# Fitting an antibody to a WD40-like protein from rose

A surface that sets hydrophobic strands beside loops carrying both positive and negative charges poses a chemical problem: a binder must cover the oily patches without stripping water from charges it cannot pair. Such a site was the one in question here, on a putative WD40-like transcription factor from Rosa chinensis, possibly a single domain of it. The binder was an antibody Fv, made of VH and VL. All structures and outcomes below were computed, and remain plausible predictions that no measurement has verified.

Target sequence: MKGLLSNSSSLTDGSKFITVSSDKKGLIFDGKTAEKIGELSSKDSHKGSIYALSWSPDGKQILTVSADKSAKVWDICEDGNGKVN

Starting design: VH: EVQLQESGPSLVKPSQTLSLTCSVTGDTSIYYLYSWIRKFPGNKLEYMGYINFLGETYYHPSLKSRISITRDTSKNQYYLQLNSVTTEDTATYYCARSLKGYWGQGTSVTVSS VL: DIVLTQSPATLSVTPGDSVSLSCRASQSVGKYLHWYQQKSHESPRLLIKYARVLLSGIPSRFSGSGSGTDFTLSINSVETEDFGMYFCQQYDDLPFTFGGGTKLEIK

Co-folded model of the target and the binder:
Amino acid sequence: MKGLLSNSSSLTDGSKFITVSSDKKGLIFDGKTAEKIGELSSKDSHKGSIYALSWSPDGKQILTVSADKSAKVWDICEDGNGKVN
Amino acid sequence: EVQLQESGPSLVKPSQTLSLTCSVTGDTSIYYLYSWIRKFPGNKLEYMGYINFLGETYYHPSLKSRISITRDTSKNQYYLQLNSVTTEDTATYYCARSLKGYWGQGTSVTVSS
Amino acid sequence: DIVLTQSPATLSVTPGDSVSLSCRASQSVGKYLHWYQQKSHESPRLLIKYARVLLSGIPSRFSGSGSGTDFTLSINSVETEDFGMYFCQQYDDLPFTFGGGTKLEIK
């Protein structure tokens, strides 16, 4: 069942997790229901595969590292979406 | 534009199984939570359960012995099955995509001999 | 189960009036409270999520406030299209539950 999840990171209290979809978007989910609650902005998306994801300890930011040789920090907005810092 | 539409019988006899289909068009992403909610006469709303993108289900405890929520992602359809119905199951049934605020039009189901 | 109590049950107003609808939870739900509008013969329409986040396309005369157990939906200068039922829903703990509704009707 869980074989569809790759490259994911859970917030330490379990309230949220982020994973990469097959189309290379970062998707943010509720930890209880696994409902999609937001995504990383497609405008600022990486140009290569994301191979590392991490939440900041306070849950306000996400770090992504990509095969395009870049890393991005994303701020998590009140609407649930992430935008590049 | 996403649209959700419920379909199924409007009349079901007591002790039978109620089967409803939710058809999704437009944005058919499976990553959302697809829920079944019913509204009883008198405007009381009850959250019946959901199915998430992993195919995991949740059922209201009062319905757990009688309810099944399933899906066919190739058809963009979500299904409700409620066994052993009684007149107390008479309600308008909705499928919905939570947090995005997309609800179907609702389908009225009467359980009567 | 978390019980949501909405008051008043019915609110009769004239277009142009400003109103507040109350929803009280039997235990804290944090910010995980949503507001729906349902007009006659229509499906519920989500107005506000997370207590105060207005959905796209919802008029700015609608606003939400509160956290924990006490929540308010406010409509500044009611328009004729606003009459109908209003429900709150908690989305914090399963089973998710709805309030009994407030009917907003023309005086």

Numbering runs sequentially along each chain. Each trial was compared with the parent sequence, the best design up to that point.

## CDR-H3 and CDR-H2

Trial 1, VH L99N, left computed binding about the same. Leu99, in CDR-H3, had packed against target Glu35 and Ile37, whereas asparagine only grazed these and Lys36. Neighboring VH Ser98 gained a hydrogen bond to Glu35, which may have offset the lost packing. The parent sequence kept its leucine.

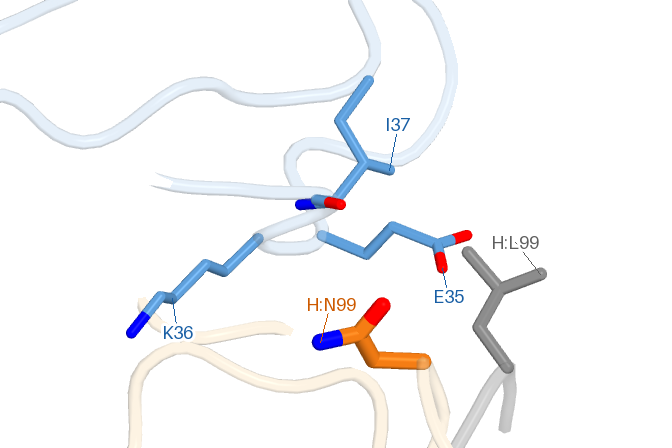
VH L99N is shown with target Glu35, Lys36 and Ile37, the old side chain in gray, the new in orange and the target's residues in blue. Each close-up shows one of several predicted models, with close polar atoms joined by dashes; a bond that most other predictions lack is treated as absent in the text.

In trial 2, VH Y50L sent computed binding far down. Tyr50, in CDR-H2, had rested against target Thr33, and with leucine the complex could not be modelled reliably. Leucine is hydrophobic but may have lacked the ring's reach and flat face.

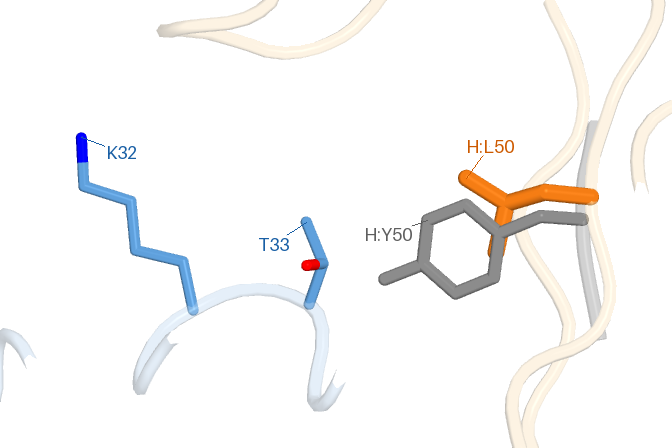
VH Y50L is shown with target Lys32 and Thr33.

With VH L99V, in trial 3, computed binding went down. Valine lost target Ile37 and merely brushed Glu35. Since polar asparagine had been tolerated, shape may have mattered more than hydrophobicity: valine branches closer to the backbone than leucine or asparagine.

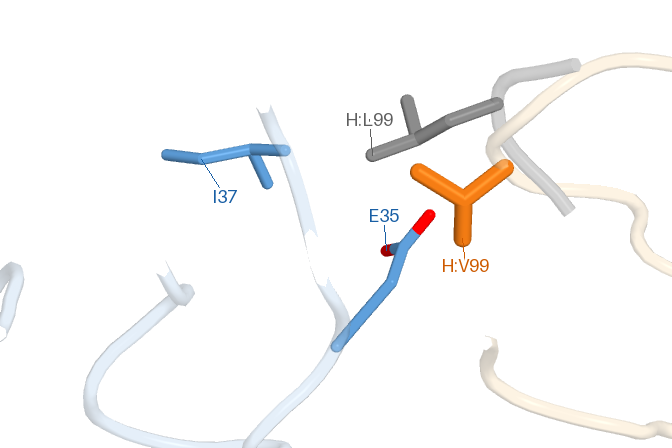
VH L99V is shown with target Glu35 and Ile37.

Trial 4 made VH Y50D, and computed binding fell sharply. The ring that had met target Thr33 gave way to a short, charged side chain, and no dependable binding arrangement emerged. The ring's removal, shared with Y50L, was the simplest explanation.

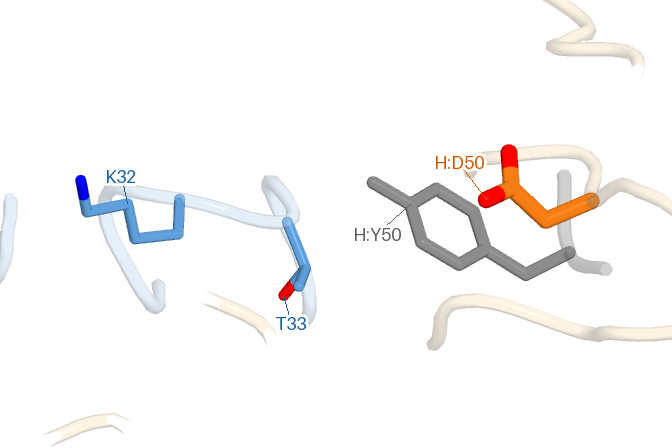
VH Y50D is shown with target Lys32 and Thr33.

VH F53I, in trial 5, brought a large drop in computed binding. Phe53, also in CDR-H2, had packed against target Phe29 and Ala34, while the isoleucine complex was too uncertain to interpret. A broad aromatic face probably covered this nonpolar patch better than a branched chain could.

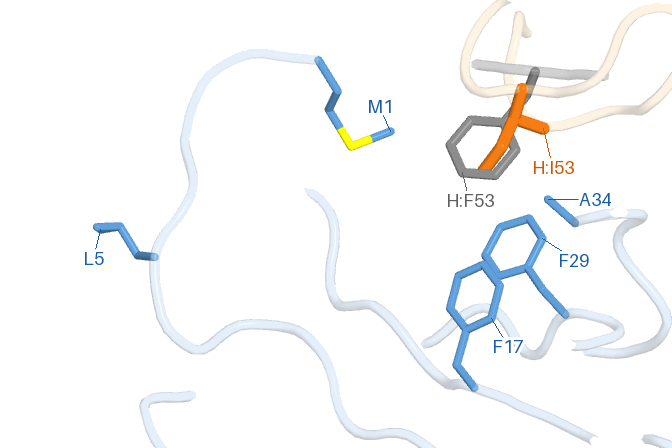
VH F53I is shown with target Met1, Leu5, Phe17, Phe29 and Ala34.

Next door, VH L54R in trial 6 made computed binding go up. Leucine had only skimmed target Ala34; arginine lightly touched both Ala34 and Phe17, and VH Tyr31 gained a hydrogen bond to the backbone of target Gly3. Arginine can lie favorably against aromatic rings, but contacts this faint explained the gain only partly. L54R entered the parent sequence.

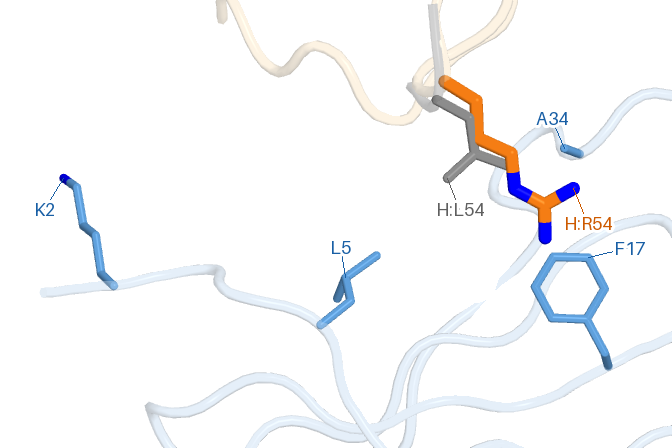
VH L54R is shown with target Lys2, Leu5, Phe17 and Ala34.

## CDR-L3 and the target's charged loop

Computed binding held steady with VL D93Y in trial 7. Asp93 had formed a salt bridge with target Lys32, which tyrosine hardly reached. That bridge apparently contributed little, as often happens when water competes for both charges. Aspartate was retained.

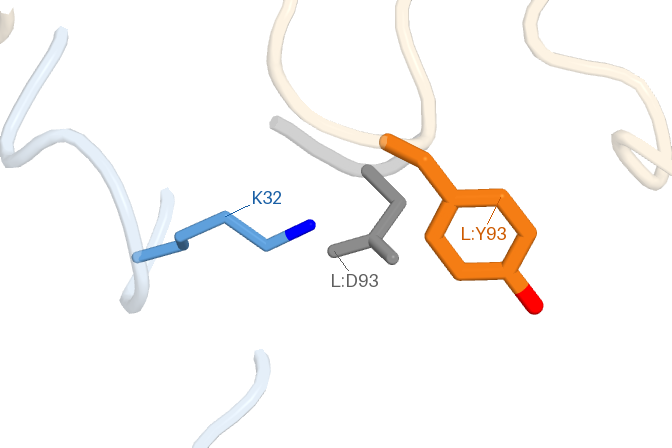
VL D93Y is shown with target Lys32.

For VL Y91K, in trial 8, computed binding went up. Tyr91 had packed against target Glu35 and hydrogen-bonded to it; lysine formed a salt bridge instead, plausibly a better match for the carboxylate.

The interface also shifted. VH Phe53 and Arg54 settled against target Phe17, and VH Ser98 against Glu35. VH Tyr31 lost its packing and backbone hydrogen bond with target Lys36, and VH Leu33 left target Thr33. The gain may therefore have extended beyond the new charge pair. The parent sequence now carried VH L54R and VL Y91K.

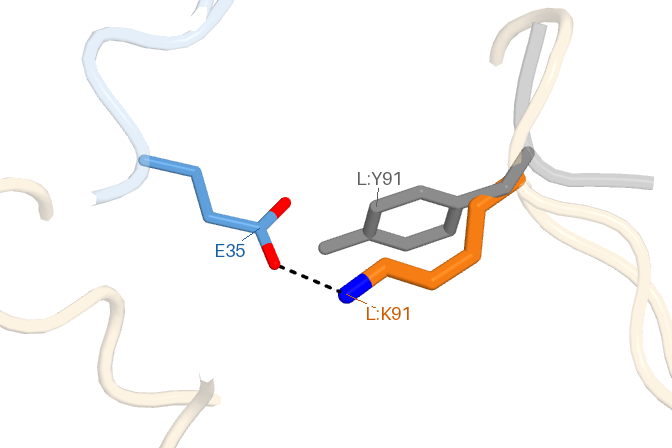
VL Y91K is shown with target Glu35.

## Around target Thr33, Glu35 and Lys36

Trial 9, VH Y32L in CDR-H1, lowered computed binding. Leucine packed against target Lys36 as tyrosine had, but VH Arg54 lost its packing on Phe17. An aromatic ring can attract a lysine's positive charge, whereas leucine offers only nonpolar contact, which may have been the difference.

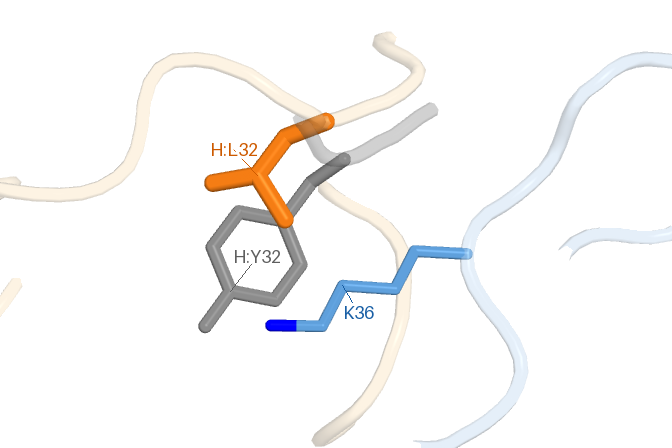
VH Y32L is shown with target Lys36.

VL F96Y made little difference to computed binding in trial 10. Phe96, in CDR-L3, had been in marginal contact with target Thr33, and tyrosine added only a glancing touch on Glu35. The extra hydroxyl seemingly found no useful partner and was not kept.

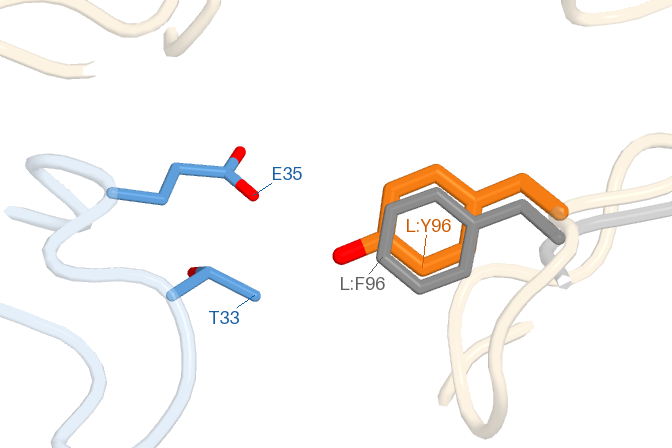
VL F96Y is shown with target Thr33 and Glu35.

After VH Y32E, in trial 11, computed binding stayed level. A salt bridge to target Lys36 replaced tyrosine's packing, and VH Leu33 regained target Thr33. Charge pairing could apparently stand in for the ring, though the parent sequence was unchanged.

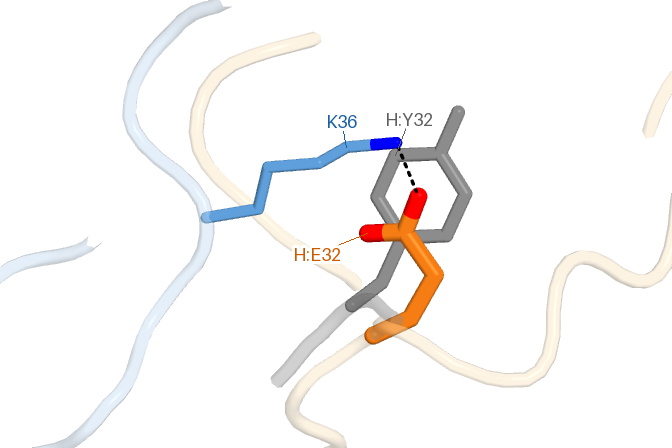
VH Y32E is shown with target Lys36.

Computed binding went down with VH Y50S in trial 12. Serine made no lasting contact with the target. VH Tyr58 took over packing on Thr33 and hydrogen-bonded to the Lys32 backbone, and VH Tyr31 recovered its backbone bond to Lys36. However, VH Arg54 lost its packing on Phe17, as did VH Ser98 on Glu35.

The rearrangement evidently did not replace Tyr50. The drop was smaller than with leucine or aspartate, but the parent sequence differed, so serine was not necessarily the gentler substitution.

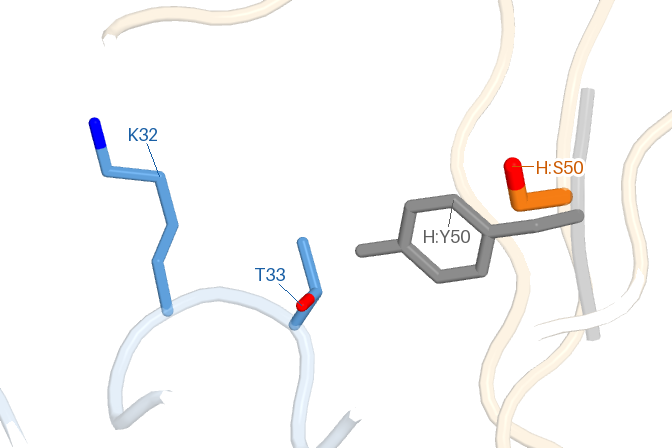
VH Y50S is shown with target Lys32 and Thr33.

Trial 13, VH S98G, produced no clear change in computed binding. Serine had packed against target Glu35, while glycine made only slight contact. This small CDR-H3 side chain seemed dispensable, although it stayed in the parent sequence.

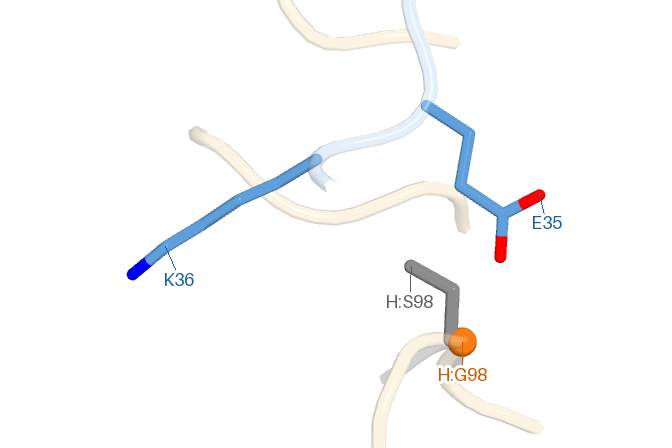
VH S98G is shown with target Glu35 and Lys36.

## CDR-H1

With VH Y32W in trial 14, computed binding was essentially unmoved. Tryptophan packed against target Lys36 as tyrosine had. VH Leu33 regained Thr33, and VH Ser98 hydrogen-bonded to Glu35 and the Lys36 backbone, yet these additions brought no net gain. Tyrosine was kept, and the result fitted the idea that this lysine preferred a ring or an opposite charge.

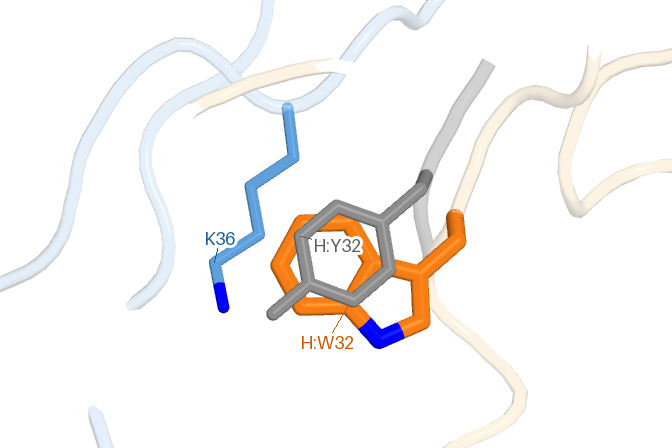
VH Y32W is shown with target Lys36.

VH T28S, in trial 15, left computed binding much as it was. Neither threonine nor serine contacted the target consistently, so removing a methyl group probably cost nothing. The substitution was not adopted.

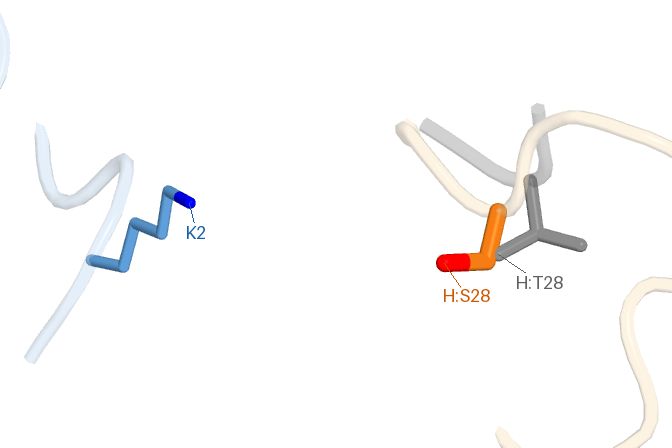
VH T28S is shown with target Lys2.

## The whole interface

The best design combined VH L54R with VL Y91K. Its computed binding was far above that of the starting design, and its interface was predicted with moderate confidence.

Final design: VH: EVQLQESGPSLVKPSQTLSLTCSVTGDTSIYYLYSWIRKFPGNKLEYMGYINFRGETYYHPSLKSRISITRDTSKNQYYLQLNSVTTEDTATYYCARSLKGYWGQGTSVTVSS VL: DIVLTQSPATLSVTPGDSVSLSCRASQSVGKYLHWYQQKSHESPRLLIKYARVLLSGIPSRFSGSGSGTDFTLSINSVETEDFGMYFCQQKDDLPFTFGGGTKLEIK

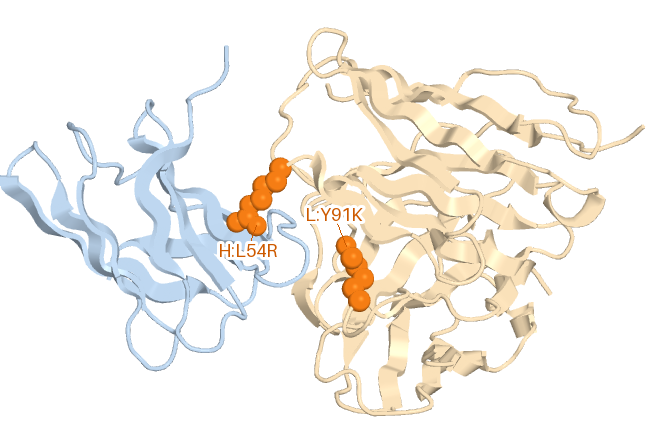
The final complex is shown with the target in pale blue, the binder in pale orange and the side chains that differ from the start as orange spheres.

The predictions favored aromatic residues in CDR-H2: VH Tyr50 against target Thr33, and VH Phe53 against Leu5, Phe17, Phe29 and Ala34. Beside them, arginine was preferred to leucine at VH 54, near Phe17. Target Glu35 favored a positive partner at VL 91, and Lys36 an aromatic or acidic one at VH 32. VH 99 accepted leucine or asparagine near Ile37.

Other modelled contacts went untested, including VH Tyr31 on the hydrophobic strands, VH Asn52 at the Thr33 backbone, and VL Lys49, Arg52 and Val53 at target Glu78 and Asp79. The substitutions tried at VH 28, VH 98, VL 93 and VL 96 mattered little. What the predictions argued against was removing the rings at VH 50 and 53, placing leucine at VH 32, or shortening VH 99 to valine.